Target, a DUF6966 domain-containing protein from Nocardioidaceae: MQEREADERYDRLMVDLKSTCKLLMRYGERHWSDWMDSVRREIEAHDAHGLTRLLQAYGGMGSFNDVYLHPPDAQGGRATESRDNDLLEELRSQIWADATALLKALDRDA

Starting binder, a nanobody: DVQLQASGGGSVQAGGSLRLSCVASQNISSISFMGWYRQVPGSQRERVALISDDILIYAGSVEGRFTISRDNAKNSIYLQMNNLKPEDSAVYYCRAFGDGYYWGQGTQVTVSS

Co-folded model of the target and the binder:
């Protein structure tokens, strides 16, 4: 992976993790929002362990992949809920792709 | 099928502004999210901004200078680009996620030193 591509993936990953935290908190998903913010801080500190922890969230029952956003009360619109779940899927798919590529690049250099 | 028509590109001097428009063939209130991407020759398209309802996402390189917005009445999204830099020169593409992903045709932005 060229340095320019790695920089672009890193920057996008940091943006997407921050956006995901905000989206999760909009729906009261404090556990996953706190977890994602924790790995974001590790990655920001250039700790490769953060990438490994992030990717581990995508496995198993009850994992980040199973998260579906429900309004905490009846006040949320159903169209908004559907669009926010589509956005969440875009974010976690892009996060997976960028984190996987960055971790693979680190393994090649090691 | 969603058809997207992007416009508003042009040439400006560094520090200038441009506003890109993207008109969708379908009611954009039924589209989950839309965005702007850009591409320089020899590179992959890079995401510039996304919008879903009131959620806005920007690439770090454009945050504070670019603003994405939507107007459901005009079936459009916009990208207001302020304080333009030579590195913002690219072909800009509109993208939508509806029942799949759709791309518009590009519009050229050229920023001179």
């Amino acid at each position: 992976m060229q340095e320019r591509e790695a920089d672009e993936r890193y920057d996008r990953l940091m943006v997407d993790l921050k956006s995901t935290c905000k989206l999760l908190m909009r729906y009261g998903e404090r556990h996953w929002s706190d977890w994602m913010d924790s790995v974001r801080r590790e990655i920001e500190a250039h700790d490769a362990h953060g990438l490994t922890r992030l990717l581990q969230a995508y496995g198993g029952m009850g994992s980040f992949n199973d998260v579906y956003l429900h309004p905490p009360d009846a006040q949320g619109g159903r169209a908004t809920e559907s669009r926010d779940n589509d956005l969440l899927e875009e974010l976690r798919s892009q996060i997976w792709a960028d984190a996987t590529a960055l971790l693979k690049a680190l393994d090649r250099d090691a | 099928d969603v058809q997207l028509q992007a416009s508003g590109g042009g040439s400006v001097q560094a520090g200038g502004s441009l506003r890109l428009s993207c008109v969708a063939s379908q009611n954009i209130s039924s589209i989950s999210f839309m965005g702007w991407y850009r591409q320089v020759p020899g590179s992959q398209r890079e995401r510039v901004a996304l919008i879903s309802d009131d959620i806005l996402i920007y690439a770090g390189s454009v945050e504070g200078r670019f603003t994405i917005s939507r107007d459901n009445a005009k079936n459009s999204i916009y990208l207001q680009m302020n304080n333009l830099k030579p590195e913002d020169s690219a072909v800009y593409y509109c993208r939508a996620f509806g029942d799949g992903y759709y791309w518009g045709q590009g519009t050229q932005v050229t920023v001179s030193s």

The site is helical, with hydrophobic target residues Val15, Leu23, Leu87 and Leu91 among charged ones such as Asp16, Arg26, Arg83, Asp86 and Glu90. All structures and binding changes here are computed predictions, not observations. Each mutant is built on the baseline, the best design so far. Changed residues are the binder's, numbered sequentially along the chain, and the residues they touch are the target's.

## Positions 54 and 58

Q: In CDR2, Asp54 forms a salt bridge with Arg26, and Tyr58 grazes Val15. Do leucine in place of Asp54 and alanine in place of Tyr58 reduce binding?

A: Yes, predicted binding falls. Leu54 rests against Arg26, Ala58 still grazes Val15, and binder Asp53 stops packing on Arg83. Losing the charge pair may contribute.

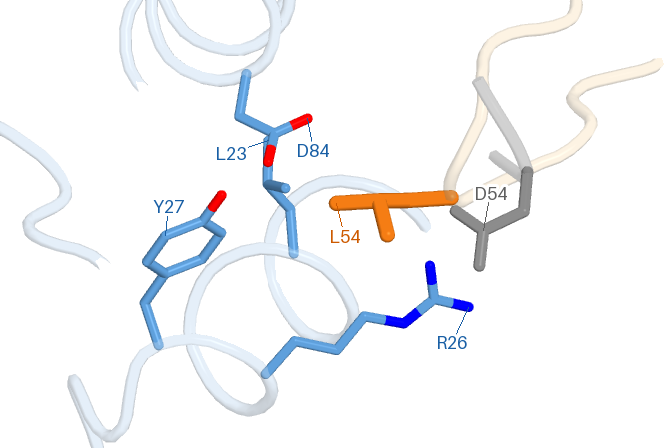
Leucine in place of Asp54 near Leu23 and Arg26, with the old side chain gray, the new orange and target residues blue. Only one of the repeated predictions is pictured each time, with dashes for its possible hydrogen bonds; the text counts only contacts that most of the models share.

## Positions 29 and 99

Q: Ser29 in CDR1 makes a backbone hydrogen bond to Arg83, while Asp99 in CDR3 has no steady partner. How would threonine in place of Ser29 and glycine in place of Asp99 change the interaction?

A: They are predicted to strengthen it, and both enter the baseline. Thr29 only brushes Arg83 and Gly99 has no lasting contact, so contacts don't explain the gain.

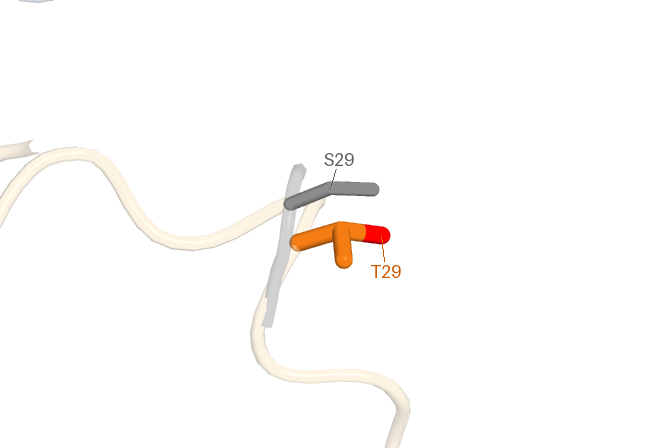
Threonine in place of Ser29, with no target residue close enough to draw.

## Positions 97 and 101

Q: In CDR3, Phe97 packs against Asp86, and Tyr101 against Glu90, with a hydrogen bond. How do tyrosine in place of Phe97 and serine in place of Tyr101 look for binding?

A: Unremarkable: predicted binding is about unchanged, and the baseline stays. Tyr97 still meets Asp86, while Ser101 loses Glu90, suggesting that contact is dispensable here.

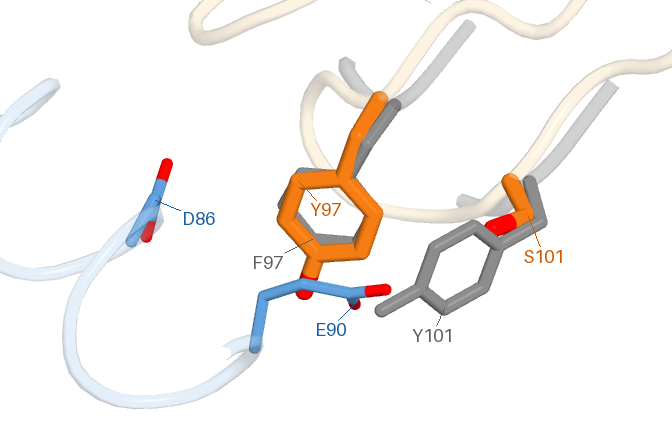
Tyrosine in place of Phe97 and serine in place of Tyr101, with Asp86 and Glu90.

## Positions 32 and 56

Q: Ser32 in CDR1 sits against Arg83 and Asp86, hydrogen-bonding to the latter; Leu56 in CDR2 has no steady contact. Do lysine in place of Ser32 and glutamate in place of Leu56 undermine the baseline?

A: Yes, severely, in the prediction. No reliable bound arrangement emerges. A long, positive lysine may fit badly beside Arg83.

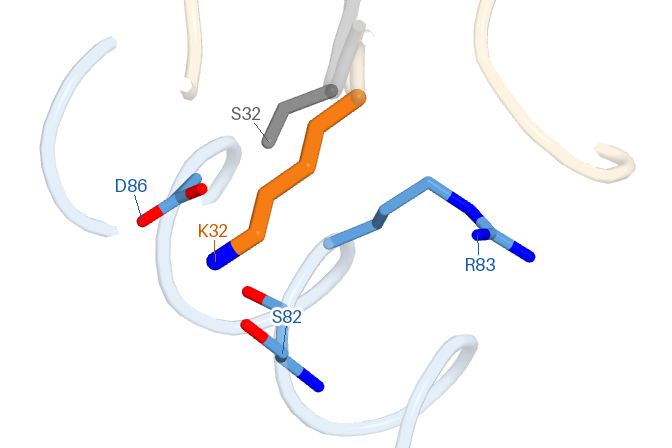
Lysine in place of Ser32, overlaid on the baseline's pose by Arg83 and Asp86.

## Positions 53 and 55

Q: In CDR2, Asp53 packs and pairs with Arg83 but lies near the like-charged Asp84; Ile55 touches Arg26 and Leu87. Do glycine in place of Asp53 and methionine in place of Ile55 at least match the baseline?

A: Yes, they surpass it in predicted binding, and both are carried forward. Gly53 only skims Arg83, while Met55 lies across Ser19, Leu23 and Arg26. Relieved repulsion or methionine's flexible, nonpolar reach may outweigh the lost salt bridge.

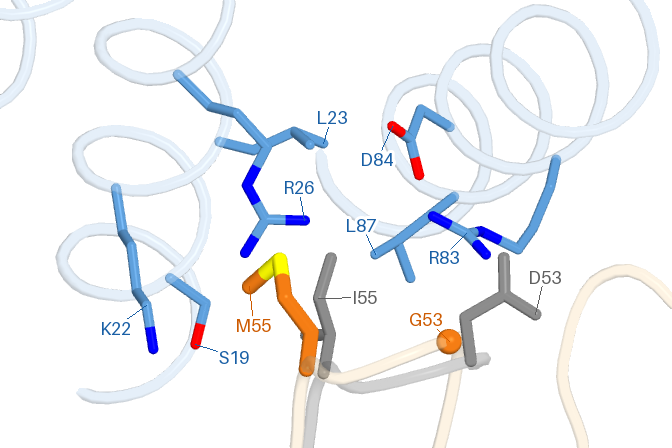
Glycine in place of Asp53 and methionine in place of Ile55, with Ser19, Leu23, Arg26, Arg83 and Asp84.

## Positions 33 and 53

Q: Phe33 in CDR1 covers Asp86, Leu87 and Glu90; Gly53 skims Arg83. Do leucine in place of Phe33 and glutamate in place of Gly53 reduce binding?

A: Yes, predicted binding drops sharply. Leu33 retains only Leu87, and Glu53 pairs with Arg83. Binder Leu50 and Ser52 leave Leu87, binder Arg95 loses its Glu90 salt bridge, and binder Asp54 nears the negative Asp84. The interface seems to shift, and new packing elsewhere doesn't compensate.

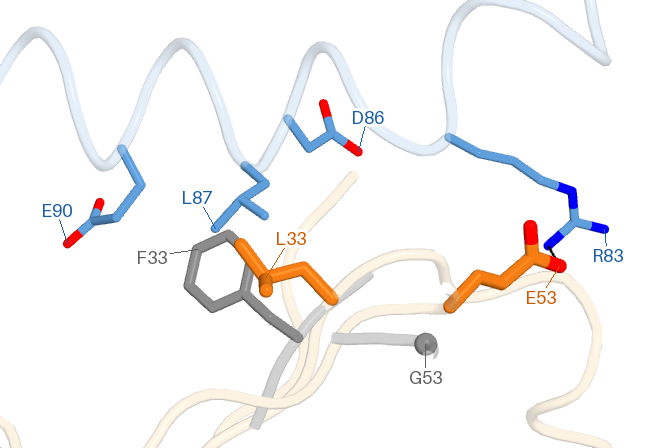
Leucine in place of Phe33 and glutamate in place of Gly53, with Arg83, Asp86, Leu87 and Glu90.

## Positions 57 and 101

Q: Ile57 in CDR2 rests on Ser19, and Tyr101 bonds to Glu90. How would valine in place of Ile57 and tryptophan in place of Tyr101 change the interaction?

A: They are expected to weaken it. Val57 makes only glancing contacts, and Trp101 meets Glu90 without the hydrogen bond. Since an earlier mutant tolerates losing that bond, valine's shorter reach is a plausible cause.

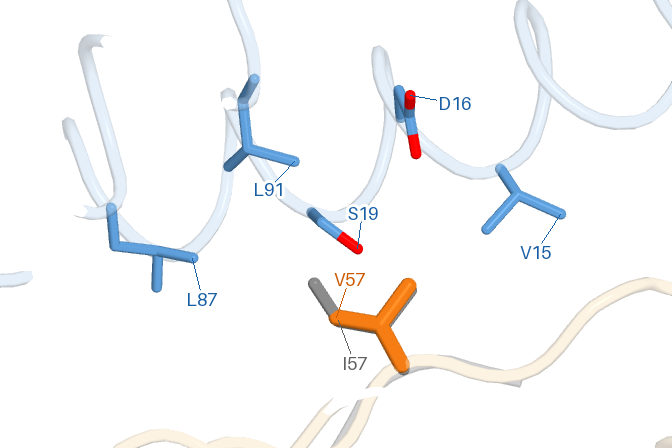
Valine in place of Ile57, near Val15, Asp16 and Ser19.

## Positions 33 and 95

Q: Phe33 spans Asp86, Leu87 and Glu90, and Arg95 in CDR3 pairs with Glu90. How do tryptophan in place of Phe33 and lysine in place of Arg95 look?

A: Unremarkable, with predicted binding about level, so neither is kept. Trp33 packs only on Glu90, Lys95 has no steady partner, and binder Leu50 leaves Leu87. The contacts don't explain this tolerance.

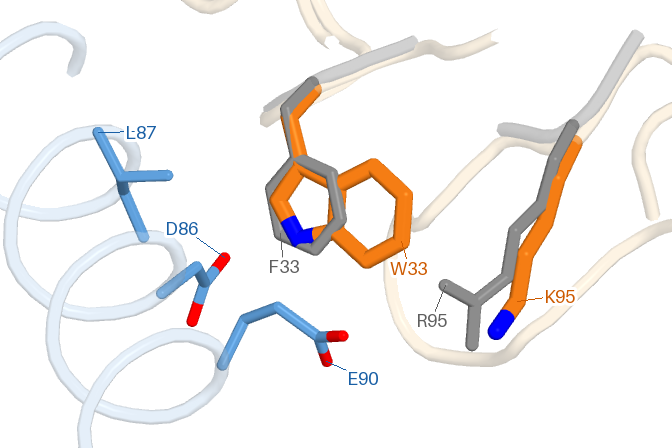
Tryptophan in place of Phe33 and lysine in place of Arg95, with Asp86, Leu87 and Glu90.

## Positions 33 and 53 again

Q: Phe33 lies over Leu87 and its acidic neighbours, and Gly53 brushes Arg83. Do arginine in place of Phe33 and aspartate in place of Gly53 undermine the baseline?

A: Yes, predicted binding is far weaker, with no dependable pose. The starting design accommodates Asp53, so suspicion falls more on arginine's charge beside hydrophobic Leu87.

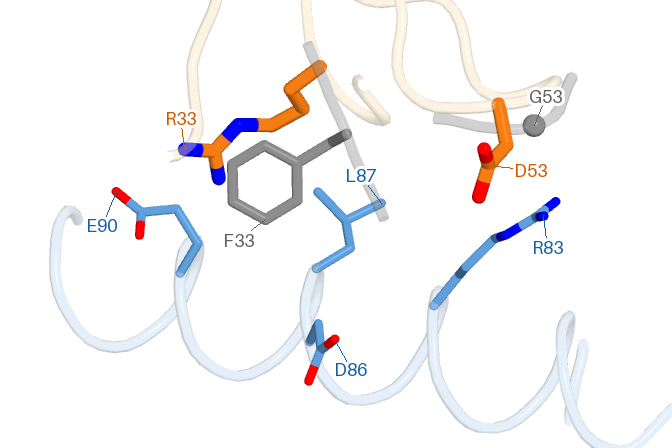
Arginine in place of Phe33 and aspartate in place of Gly53, with Arg83, Asp86, Leu87 and Glu90.

## Positions 32 and 33

Q: Ser32 hydrogen-bonds to Asp86, which Phe33 also covers. Do isoleucine in place of Ser32 and serine in place of Phe33 at least equal the baseline?

A: No, predicted binding falls short. Both new residues barely reach the target, and binder Phe97 moves from Asp86 to Leu87 and Glu90. Losing both hydroxyl and ring probably loosens CDR1's hold.

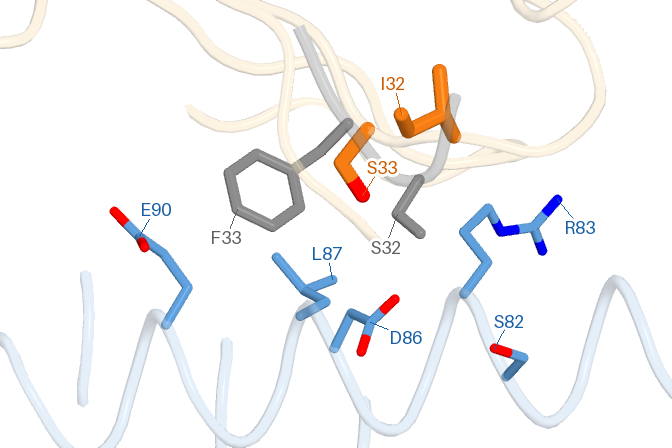
Isoleucine in place of Ser32 and serine in place of Phe33, with Arg83, Asp86 and Leu87.

## Positions 53 and 55 again

Q: Gly53 grazes Arg83, and Met55 contacts Ser19, Leu23 and Arg26. Do tyrosine in place of Gly53 and glutamate in place of Met55 reduce binding?

A: Yes, greatly, by prediction, and the complex has no trustworthy geometry. Tyrosine may crowd Arg83, and glutamate may suit nonpolar Leu23 poorly.

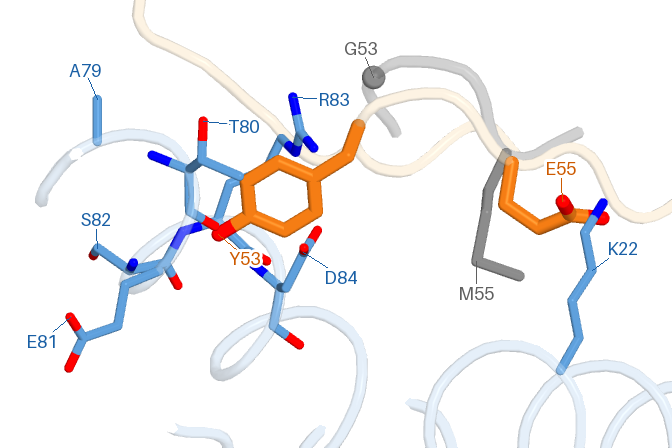
Tyrosine in place of Gly53 and glutamate in place of Met55, overlaid on the baseline's pose near Lys22, Arg83 and Asp84.

## Positions 32 and 54

Q: Ser32 bonds to Asp86, and Asp54 pairs with Arg26. How would threonine in place of each change the interaction?

A: It would weaken, the prediction says. Thr32 preserves serine's contacts, but Thr54 hardly reaches Arg26, and binder Leu50 leaves Leu87. The missing salt bridge is again a likely cost.

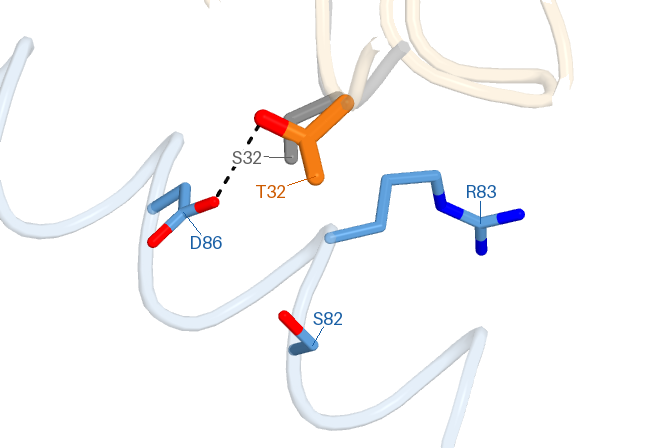
Threonine in place of Ser32, with Ser82, Arg83 and Asp86.

## Positions 58 and 97

Q: Tyr58 brushes Val15, and Phe97 rests on Asp86. How do arginine in place of Tyr58 and valine in place of Phe97 look?

A: Poor; predicted binding deteriorates. Arg58 still brushes Val15, while Val97, perhaps too short, loses Asp86. Glu90 hydrogen-bonds to binder Tyr37 instead of Tyr101.

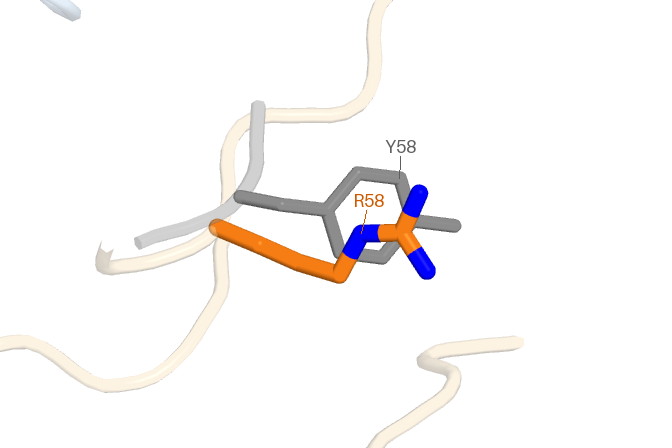
Arginine in place of Tyr58, with no target residue near enough to show.

## Positions 32 and 95

Q: Ser32 nestles against Arg83 and Asp86, and Arg95 pairs with Glu90. Do threonine in place of Ser32 and proline in place of Arg95 undermine the baseline?

A: Yes, the predicted loss is large. Thr32 only grazes its partners, Pro95 loses Glu90, and binder Leu50 and Ser52 leave Leu87. The Lys95 mutant copes without that salt bridge, so proline may be distorting the base of CDR3.

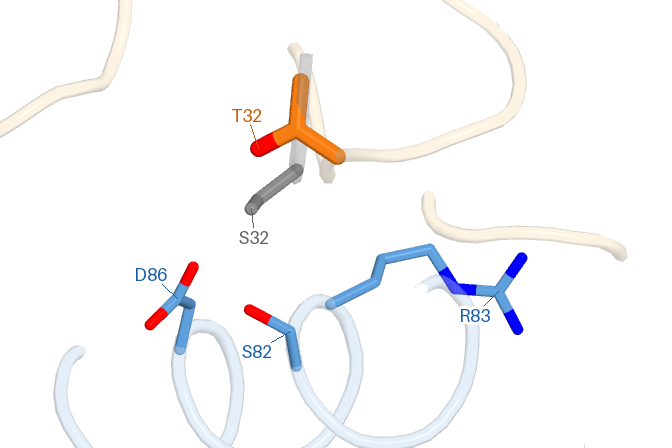
Threonine in place of Ser32, beside Arg83 and Asp86.

## Positions 32 and 58

Q: Ser32 bonds to Asp86, and Tyr58 skims Val15. Do glycine in place of Ser32 and aspartate in place of Tyr58 at least match the baseline?

A: No, predicted binding falls far short, and the placement is uncertain. Glycine has no hydroxyl for Asp86, and aspartate may disturb CDR2.

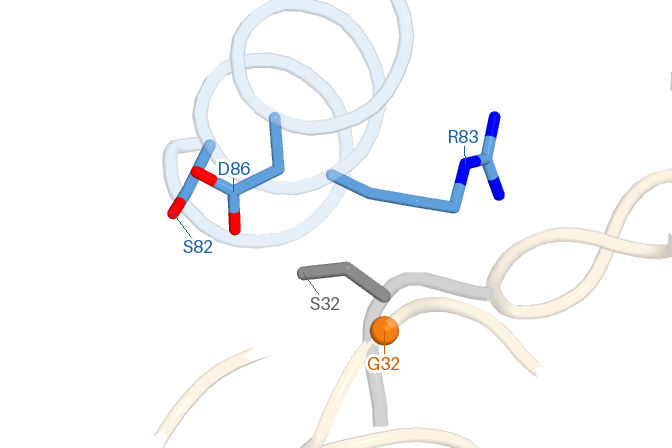
Glycine in place of Ser32, overlaid on the baseline's pose by Arg83 and Asp86.

## Positions 33 and 58

Q: Phe33 covers Asp86, Leu87 and Glu90, while Tyr58 grazes Val15. Do tyrosine in place of Phe33 and glutamate in place of Tyr58 reduce binding?

A: Yes, the modelled drop is steep. Tyr33 keeps the packing and hydrogen-bonds to Glu90, Glu58 grazes Val15, and the binder loses its Leu50 contact and Tyr101 hydrogen bond. These modest shifts don't explain so large a drop.

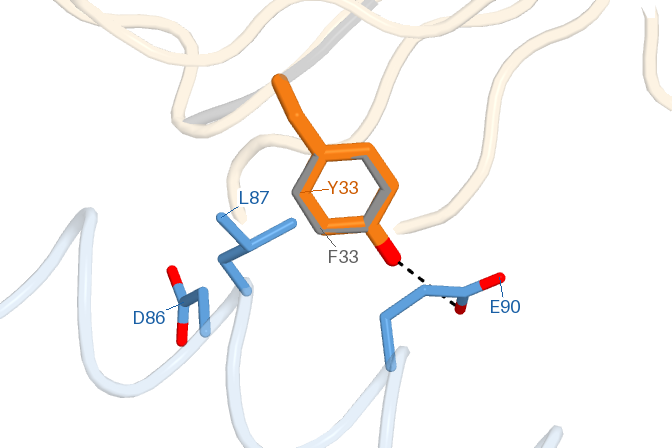
Tyrosine in place of Phe33, with Asp86, Leu87 and Glu90.

## Positions 52 and 101

Q: Ser52 in CDR2 sits against Leu87, and Tyr101 bonds to Glu90. How would leucine in place of Ser52 and tryptophan in place of Tyr101 change the interaction?

A: They are predicted to weaken it greatly, leaving no convincing pose. The other Trp101 mutant still docks, which points to leucine crowding Leu87.

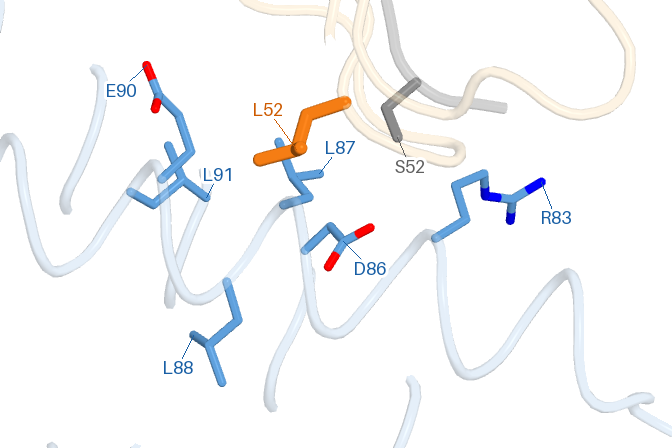
Leucine in place of Ser52, overlaid on the baseline's pose near Asp86, Leu87 and Glu90.

## Positions 52 and 97

Q: Ser52 touches Leu87, and Phe97 touches Asp86. How do lysine in place of Ser52 and glycine in place of Phe97 look?

A: Very poor; predicted binding plunges, with no clear docking position. Lysine probably brings unwelcome bulk and charge, while glycine removes a packing ring.

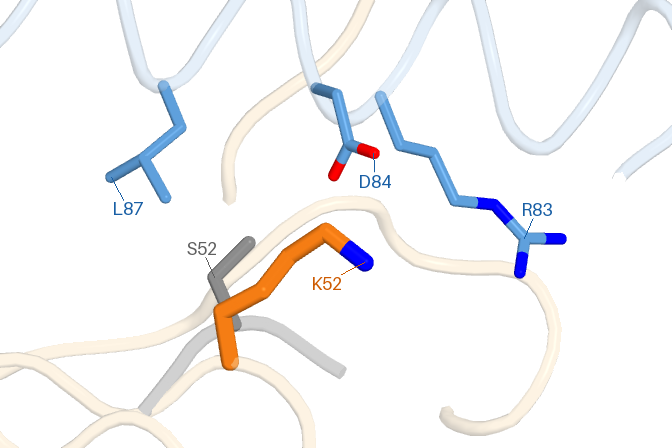
Lysine in place of Ser52, with Arg83, Asp84 and Leu87.

## Positions 52 and 101 again

Q: Ser52 abuts Leu87, and Tyr101 bonds to Glu90. Do tyrosine in place of Ser52 and asparagine in place of Tyr101 undermine the baseline?

A: Yes, heavily, in the prediction, and no credible complex emerges. An earlier mutant tolerates a small residue at 101, so bulk at 52 is the likelier cause.

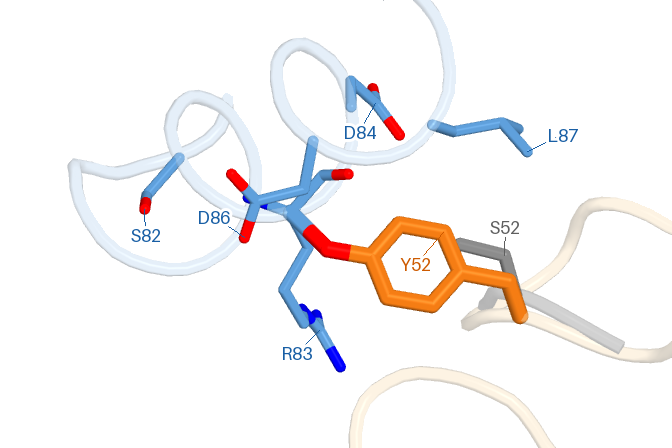
Tyrosine in place of Ser52, with Arg83, Asp86 and Leu87.

## What this target wants

The best design carries Thr29, Gly53, Met55 and Gly99. Its modelled interface is confident, and its predicted binding is far better than the start's.

Final sequence: DVQLQASGGGSVQAGGSLRLSCVASQNITSISFMGWYRQVPGSQRERVALISGDMLIYAGSVEGRFTISRDNAKNSIYLQMNNLKPEDSAVYYCRAFGGGYYWGQGTQVTVSS

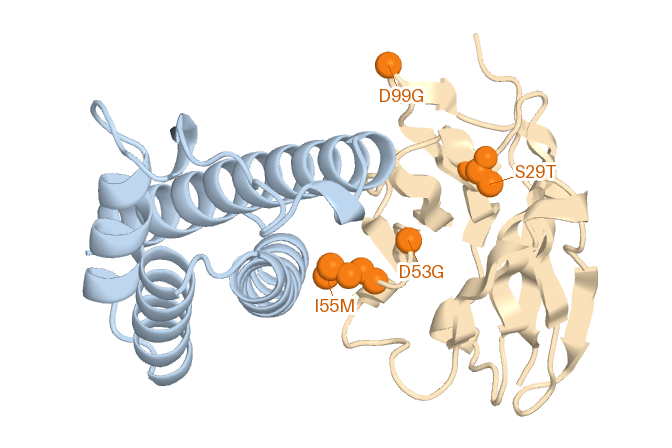
The final complex, with the target pale blue, the binder pale orange and side chains that differ from the start as orange spheres.

Because changes come in pairs, lessons about single positions are inferences. Around target Arg83, Asp86, Leu87 and Glu90, the predictions favor a small hydroxyl side chain at binder position 32, rings at 33 and 97, serine at 52 and glycine at 53, with Leu50 resting on Leu87. Along target Ser19, Leu23 and Arg26, they favor nonpolar reach from binder Met55 and Ile57, and an acid at 54 for Arg26. Framework Arg47 pairs with target Asp16, though no mutant tests it. The binder's Arg95 and Tyr101 contacts with Glu90 appear more negotiable.

The predictions argue against bulk at 52 or 53, lysine at 32, small or charged residues at 33, acid at 55, proline at 95 and replacing Tyr58, especially with an acid.